# Antibody Fv design against a bacterial winged helix-turn-helix domain-containing protein

Target sequence: MQETIGMTAGLVWNYLNTNGPATTLKLKSALGISNSQLHLALGWLARENKIEITQLKHTCRISLGQ

Starting Fv, with heavy (HC) and light (LC) chains each numbered sequentially: VH: QVQLQESGPGLVKPSETLSLTCTVSGGSVSSRDYFWGWIRQPPGKGLEWIGSIYYRGLTYYNPSLKSRVTISVDTSKNQFSLKMNSMTAADTAVYYCARIDYISSSYSPFLISLYLQYWGQGTLVTVSS VL: QSALTQPPSVSGAPGQRVAISCTGSSANIGAGNDVHWYQQLPRTAPKLLIYGNSKRPSGVPDRFSGSQSGTSASLVITGLQPEDEADYFCQSSNNYTFHVVFGTGTKVTVL

Here is the predicted structure of the unmutated complex.
């Protein structure tokens, strides 16, 4: 369970590092992860100051932190 | 149970491309549970990680080698492969494939640590005229 | 990507204790990256010896132990045996980039 959060966090971080900012929908489809897995990982990454989450009208855009 | 076997040429000419394949038995290269990696060791020297491939073809490369390395997977043959361009004498080494396992880090359950559980026997690649 | 630093060699008589250090930095071992250890017998592939700082895979004798503190890790061999003569490598990984880094390697000689 915790390994899944850490794995997903690394997958998301690497995707953003390679491809730039992405929506949550794009991250799910590109990484083959569930909505639940993504949001737990985003919570962890945000807690660790690794990402910024920008609320858009119909989705969120995720980018690496400064 | 899991066995890894490297295959490919033992001799490569300078400037040419090395192509190696690792055949996996006793497990699936498409499993979400593992990364699959390439490591090299120049004769009498230390180990250097080249890169790894994960589920859905996601790849991770050593920054010092990234510009000339490609790792790929063939799920139908249960194999993963290494291509390394522009070979020089400095690339002479034993090349290993490995299964890379992950566990929760000792410092946080929300971080992972990677280690090389199973190694192939290694194949010597010599770069010479 | 910096290698982890190990002494080039250590030696001991049969039955003695030897320790191998693996020194990193605040950016790797000191940042919470676990350390793993491999034994490489002459002309063979490396074999996992210790993972997660201190865990032994099945089949590894309990005379091998690992620990980590601060920016360094240590592999200790007690009751040194002639078959322990090998090269030993430490290794860590980055929790986010998934990059793998090995130590410089230590040759253990049994006197």
């Amino acid at each position: 369970m915790q390994e899944t959060i850490g794995m997903t966090a690394g997958l998301v971080w690497n995707y953003l590092n390679t491809n730039g900012p992405a929506t949550t929908l794009k991250l799910k489809s590109a990484l083959g992860i569930s909505n639940s897995q993504l949001h737990l990982a985003l919570g962890w990454l945000a807690r660790e100051n690794k990402i910024e989450i920008t609320q858009l009208k119909h989705t969120c855009r995720i980018s690496l932190g400064q | 149970q899991v066995q890894l076997q490297e295959s490919g040429p033992g001799l490569v000419k300078p400037s040419e491309t090395l192509s190696l394949t690792c055949t996996v038995s006793g497990g699936s290269v498409s499993s979400r549970d593992y990364f699959w990696g390439w490591i090299r060791q120049p004769p009498g020297k230390g180990l250097e990680w080249i890169g790894s491939i994960y589920y859905r073809g996601l790849t991770y490369y050593n920054p010092s080698l990234k510009s000339r390395v490609t790792i790929s997977v063939d799920t139908s043959k249960n194999q993963f492969s290494l291509k390394m361009n522009s070979m020089t004498a400095a690339d002479t080494a034993v090349y290993y494939c490995a299964r890379i396992d992950y566990i929760s880090s000792s410092y946080s359950p929300f971080l992972i640590s990677l280690y090389l559980q199973y190694w192939g026997q290694g194949t010597l690649v010599t770069v010479s005229s | 990507q910096s290698a982890l630093t190990q002494p080039p060699s250590v030696s001991g008589a049969p039955g003695q204790r030897v320790a191998i250090s693996c020194t990193g930095s605040s950016a790797n071992i000191g940042a919470g990256n676990d350390v793993h250890w491999y034994q490489q017998l002459p002309r063979t592939a490396p074999k996992l010896l210790i993972y997660g700082n201190s865990k032994r895979p099945s089949g590894v004798p309990d005379r091998f132990s690992g620990s980590q503190s601060g920016t360094s890790a240590s592999l200790v061999i007690t009751g040194l045996q002639p078959e322990d003569e090998a090269d030993y490598f430490c290794q860590s990984s980055n929790n986010y980039t998934f990059h793998v880094v090995f130590g410089t390697g230590t040759k253990v000689t049994v006197l």

All structures and binding effects described here come from computation rather than experiment.

## Round 1: LC F98R

LC Phe98, in CDR-L3, rested against target Met7, Gly10 and Leu11. With arginine there, the Fv was a poorer predicted binder than the starting design, which stayed the reference. No reliable pose emerged. This nonpolar helical surface probably suits an aromatic ring and offers little to compensate for burying a charge.

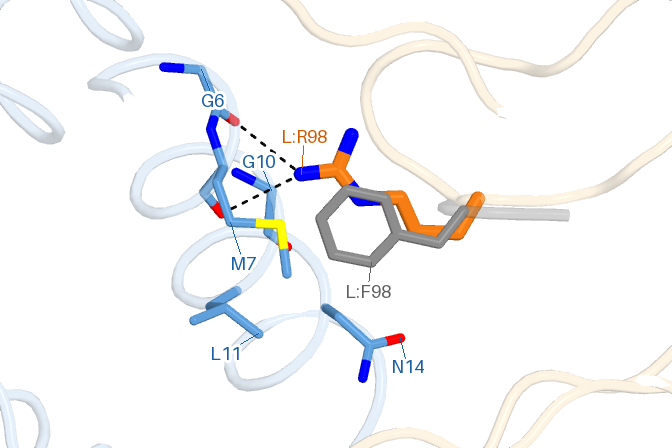
LC F98R beside target Met7, Gly10 and Leu11, with the old side chain gray, the new one orange and target residues blue. These views use one predicted model apiece and draw its polar contacts as dashes; only those that persist from model to model count as bonds in the text.

## Round 2: HC S104G

HC Ser104, in CDR-H3, hydrogen-bonded through its backbone to target Glu3. Glycine left the ranking about level and was not adopted. The bond survived, as a main-chain interaction can, suggesting that the serine hydroxyl added little.

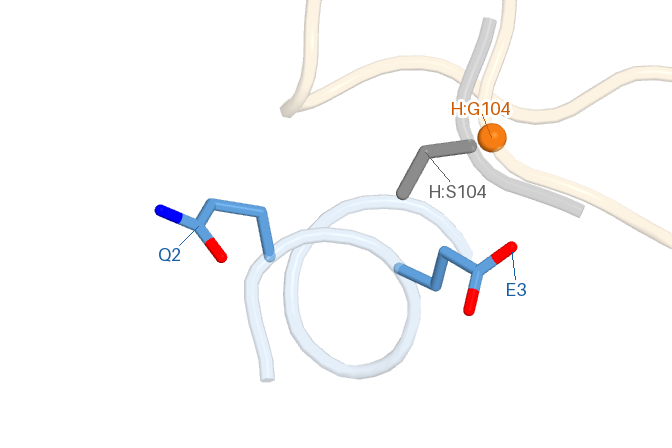
HC S104G near target Gln2 and Glu3.

## Round 3: HC S104Y + LC Y96F

The Glu3 partner HC Ser104 was changed together with LC Tyr96, a CDR-L3 residue that packed against target Trp13, Leu45 and Lys50 and made a backbone hydrogen bond to Asn14. The pair came out behind in the prediction and was dropped. Its placement on the target was uncertain. Added bulk at HC 104 or the missing hydroxyl at LC 96 could have been responsible.

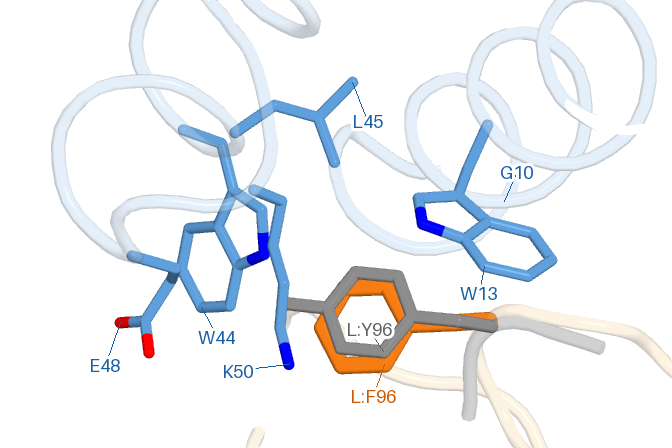
LC Y96F among target Trp13, Trp44, Leu45 and Lys50.

## Round 4: HC S104G + LC N33Y

Glycine again replaced HC Ser104 beside target Glu3, while tyrosine replaced LC Asn33, a CDR-L1 residue with no consistent target contact. This combination ranked better and became the reference. HC Gly104 kept the backbone bond, and LC Tyr33 found no lasting partner on the target. Since S104G alone was neutral, the gain appears to involve N33Y, alone or in combination, but the contacts do not explain it.

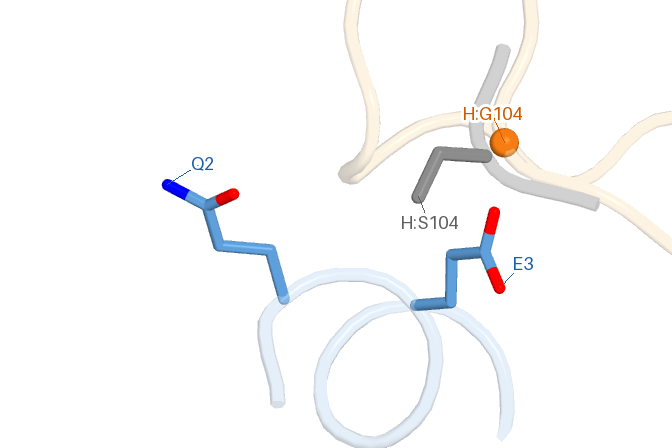
HC S104G shown with target Gln2 and Glu3.

## Round 5: HC F110L + LC Y96Q

HC Phe110, in CDR-H3, lay against target Gln2, Ile5 and Trp44, and LC Tyr96 against Trp13, Leu45 and Lys50. Replacing both gave a much poorer predicted binder, so the reference stood. The model could not settle on a pose. Leucine and glutamine lack the broad, flat faces that probably suit these tryptophan-containing patches, though the two effects could not be separated.

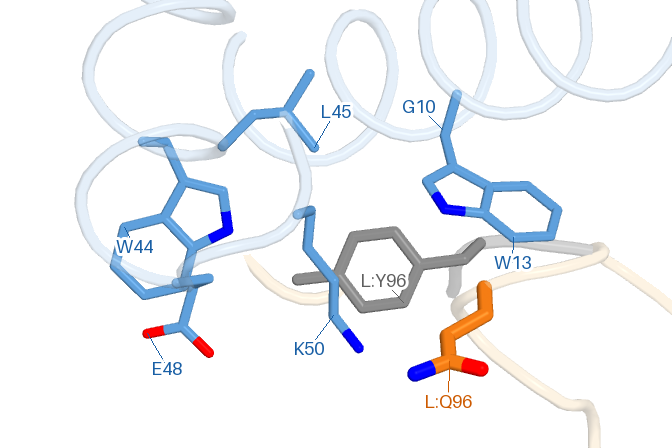
LC Y96Q, overlaid on the earlier design's pose, near target Trp13, Leu45 and Lys50.

## Round 6: HC R32H

From CDR-H1, HC Arg32 hydrogen-bonded to the backbone of target Gly32. The histidine variant ranked far worse and was discarded. It had no dependable binding mode. Histidine is shorter and mostly uncharged, so it may not reach a main-chain carbonyl as arginine's guanidinium group can.

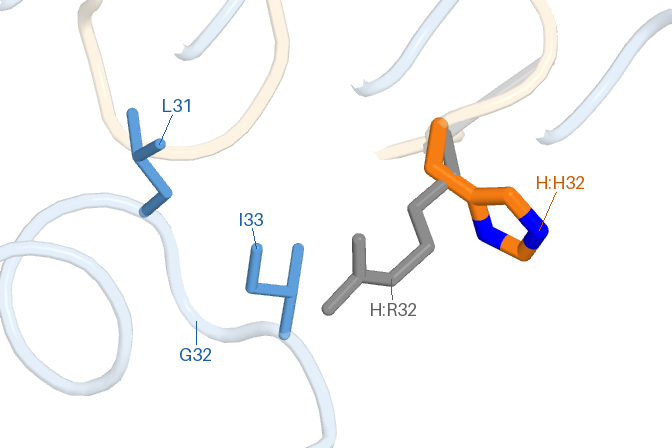
HC R32H next to target Leu31, Gly32 and Ile33.

## Round 7: HC R56S + LC Y96N

HC Arg56, in CDR-H2, touched target Gly32 and hydrogen-bonded to the Ser29 backbone, while LC Tyr96 covered the Trp13 patch. The double mutant fell far behind in the prediction and was not kept. No convincing complex was modelled. Both replacements are short and polar, so lost reach, lost ring packing or both may have been the cause.

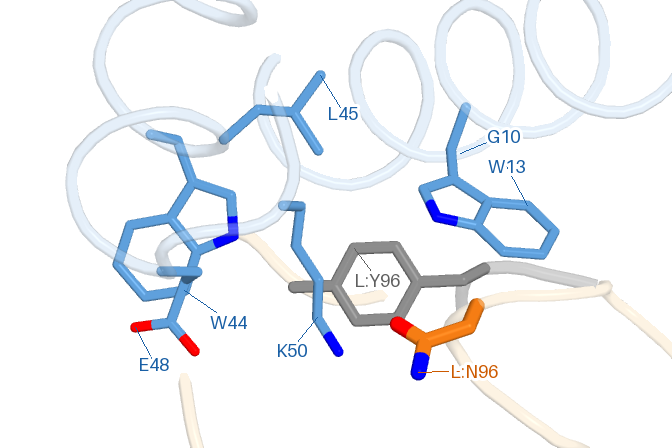
LC Y96N, superimposed on the earlier design's pose, with target Trp13, Leu45 and Lys50.

## Round 8: LC N95S

LC Asn95, in CDR-L3, only grazed target Gly6 and Gly10. Serine made a better predicted binder, which took over as the reference. Its own contact was just as light, but neighbouring LC Tyr96 gained a hydrogen bond to target Trp44. A smaller side chain may let the loop settle more closely against the helix where these glycines leave it flat.

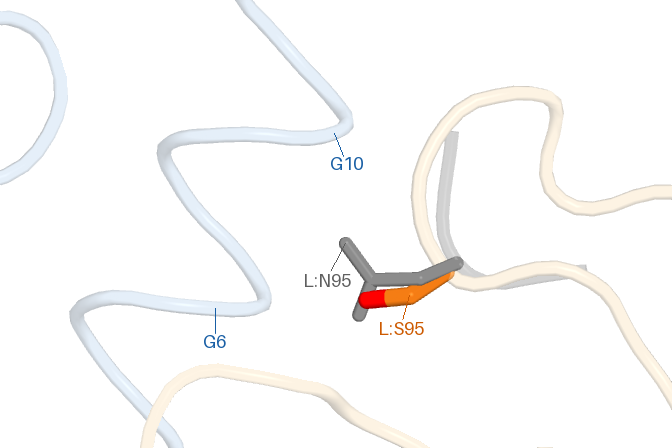
LC N95S facing target Gly6 and Gly10.

## Round 9: HC Y54V + LC Y96E

HC Tyr54, in CDR-H2, packed against target Met7 and Leu11, and LC Tyr96 now bonded to Trp44 on top of its earlier contacts. Exchanging them for valine and glutamate ranked far worse, leaving the reference in place. The pose was unresolved. Valine may be too short to cover its patch, and glutamate would bring a charge near target Glu48 and several nonpolar side chains. Neither was tested alone.

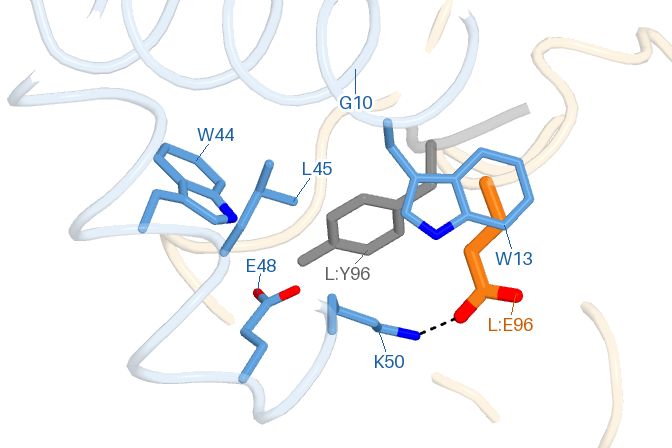
LC Y96E amid target Trp13, Trp44, Leu45, Glu48 and Lys50.

## Round 10: HC F35G + HC G104R

HC Phe35, in CDR-H1, leaned on target Met7, while HC Gly104 by now only brushed Glu3. In the prediction this pair came out well behind, and it was set aside. It yielded no trustworthy pose. Removing the ring could have opened a gap beside Met7, or the arginine may have fitted poorly despite the acidic residue nearby.

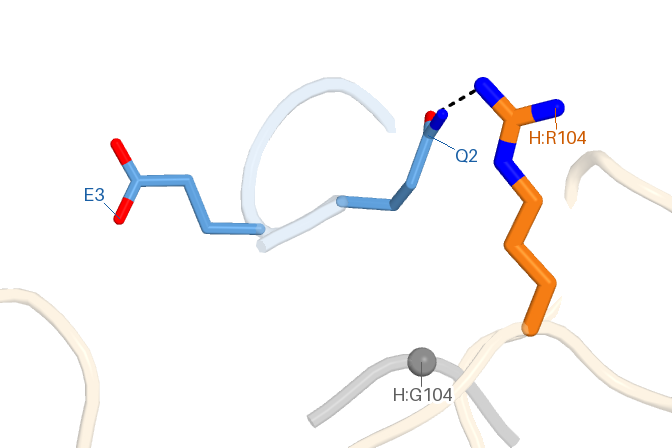
HC G104R beside target Gln2 and Glu3.

## Round 11: HC Y54F + HC L58M

Both mutations fell in CDR-H2, where HC Tyr54 met target Met7 and Leu11 and HC Leu58 met Leu31. The variant came out ahead in the prediction and became the reference.

HC Phe54 held the same contacts, and HC Met58 packed against Leu11. HC Tyr55 picked up contact with Leu11 and a hydrogen bond to the Leu31 backbone, while HC Phe110 gained a backbone hydrogen bond to Trp44. A ring without a hydroxyl and a flexible methionine may fit this hydrophobic surface more snugly, although neither can be credited separately.

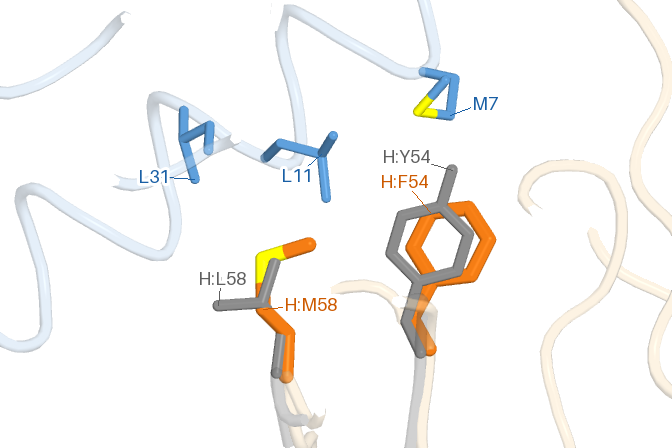
HC Y54F + HC L58M against target Met7, Leu11 and Leu31.

## Round 12: HC I103V

HC Ile103, in CDR-H3, made only marginal contact with target Glu3. Predicted binding was essentially unchanged with valine, and isoleucine was retained. The contact remained marginal, so the extra carbon probably did little at the interface.

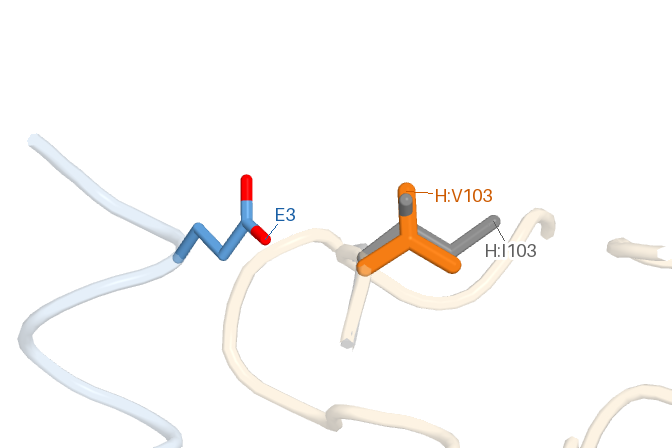
HC I103V near target Glu3.

## Round 13: LC S95N

This mutation returned LC Ser95, lightly touching target Gly6 and Gly10, to the original asparagine. It ranked much worse, and serine stayed. Asparagine skimmed the same glycines, but HC Phe110 lost its backbone bond to target Trp44. Together with round 8, this suggests that a residue with little direct contact can affect how the surrounding loops sit.

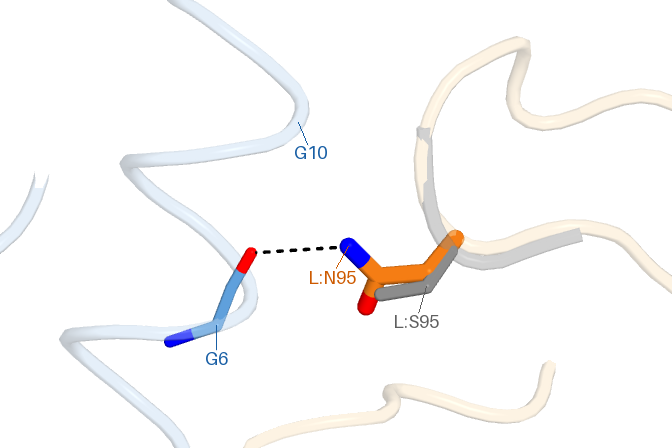
LC S95N opposite target Gly6 and Gly10.

## Round 14: LC Y96F + LC T97W

LC Tyr96 packed on target Trp13, Leu45 and Lys50 and bonded to Asn14 and Trp44, while LC Thr97 also touched Trp13. The result was a far poorer predicted binder and was not carried forward.

LC Phe96 kept Trp13, Lys50 and the backbone bond to Asn14, but lost Leu45 and the bond to Trp44. LC Trp97 still touched only Trp13, and HC Phe110 lost its own Trp44 bond. The missing hydroxyl plausibly explains the lost bond at LC 96, but the bulky tryptophan may also have shifted the loop.

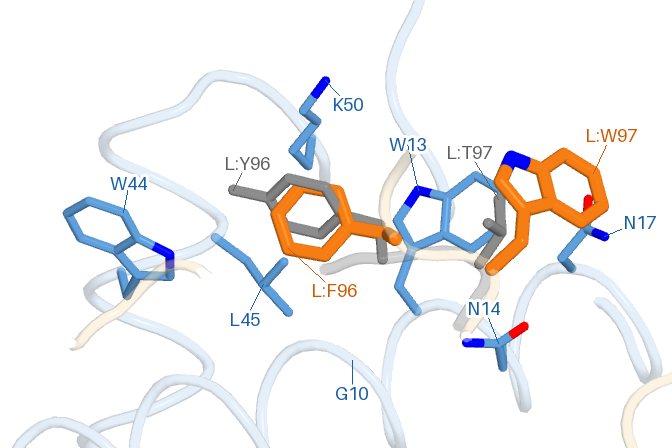
LC Y96F + LC T97W around target Trp13, Asn14, Trp44, Leu45 and Lys50.

## Round 15: HC G57D + HC G104L

HC Gly57, in CDR-H2, had no stable target contact, and HC Gly104 was at the fringe of target Glu3. Mutating both produced a better predicted binder and a new reference. HC Leu104 packed against Thr4, HC Asp57 stayed out of steady contact, and HC Tyr55 no longer packed on Leu11. Leucine's added nonpolar surface may have helped, but an indirect effect of the aspartate is also possible.

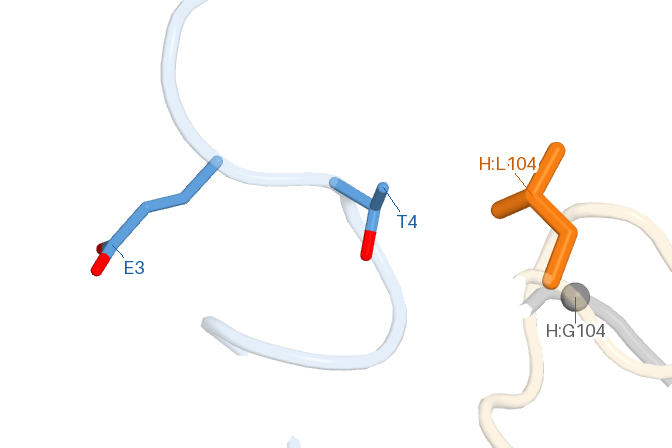
HC G104L alongside target Glu3 and Thr4.

## Round 16: HC R32D

By this stage HC Arg32 formed a salt bridge with target Glu3 and a hydrogen bond to the Leu31 backbone. Aspartate ranked far worse, so arginine remained. The variant could not be placed with confidence. A short, negative side chain would be expected to repel Glu3 and cannot donate a hydrogen bond to a carbonyl.

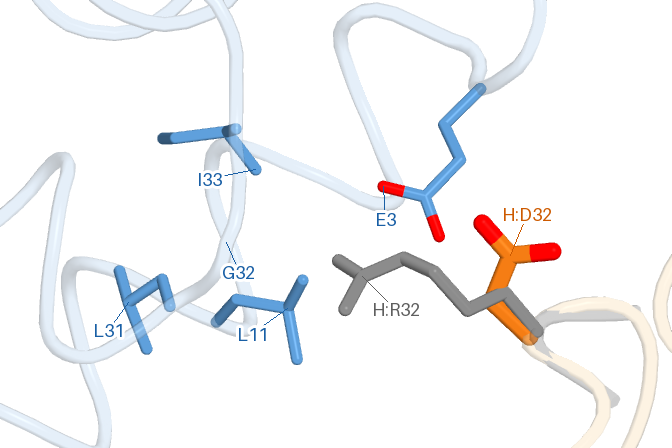
HC R32D, laid over the earlier design's pose, near target Glu3, Leu31 and Gly32.

## Final design

The round 15 design was the best overall, ranking far better than the start with a confidently predicted interface. It carried HC Y54F + HC G57D + HC L58M + HC G104L + LC N33Y + LC N95S.

Final sequence: VH: QVQLQESGPGLVKPSETLSLTCTVSGGSVSSRDYFWGWIRQPPGKGLEWIGSIFYRDMTYYNPSLKSRVTISVDTSKNQFSLKMNSMTAADTAVYYCARIDYILSSYSPFLISLYLQYWGQGTLVTVSS VL: QSALTQPPSVSGAPGQRVAISCTGSSANIGAGYDVHWYQQLPRTAPKLLIYGNSKRPSGVPDRFSGSQSGTSASLVITGLQPEDEADYFCQSSNSYTFHVVFGTGTKVTVL

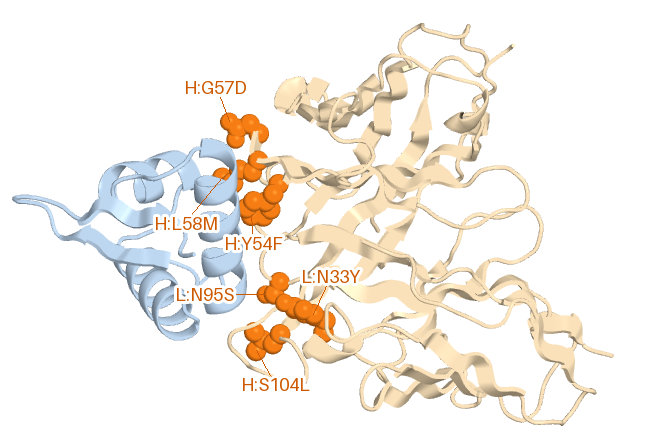
The final complex, with the target pale blue, the binder pale orange and side chains that differ from the start as orange spheres.

## What the target wants from a binder

The predictions favor nonpolar, largely aromatic cover for the helical face bearing target Gly6, Met7, Gly10 and Leu11. HC Phe35, Phe54, Tyr102 and Ile112 and LC Phe98 all converged on Met7, while HC Met58 ended up against Leu31.

Rings also appear to suit the target's tryptophans. LC Tyr96 spanned Trp13, Leu45 and Lys50 and bonded to Asn14 and Trp44, and HC Phe110 covered Ile5 and Trp44. Every variant that replaced LC Tyr96 ranked worse, though each carried a second mutation.

At the edges, the predictions favor a long, positive hydrogen-bond donor at HC 32 for target Glu3 and the backbone around Leu31, and a small serine at LC 95 opposite the glycines. HC 104 accepted serine, glycine or leucine, and HC 103 tolerated valine.

The clearest things to avoid are arginine at LC 98, histidine or aspartate at HC 32, and asparagine at LC 95. The paired mutations also argue, less directly, against trading interface rings for smaller or polar side chains.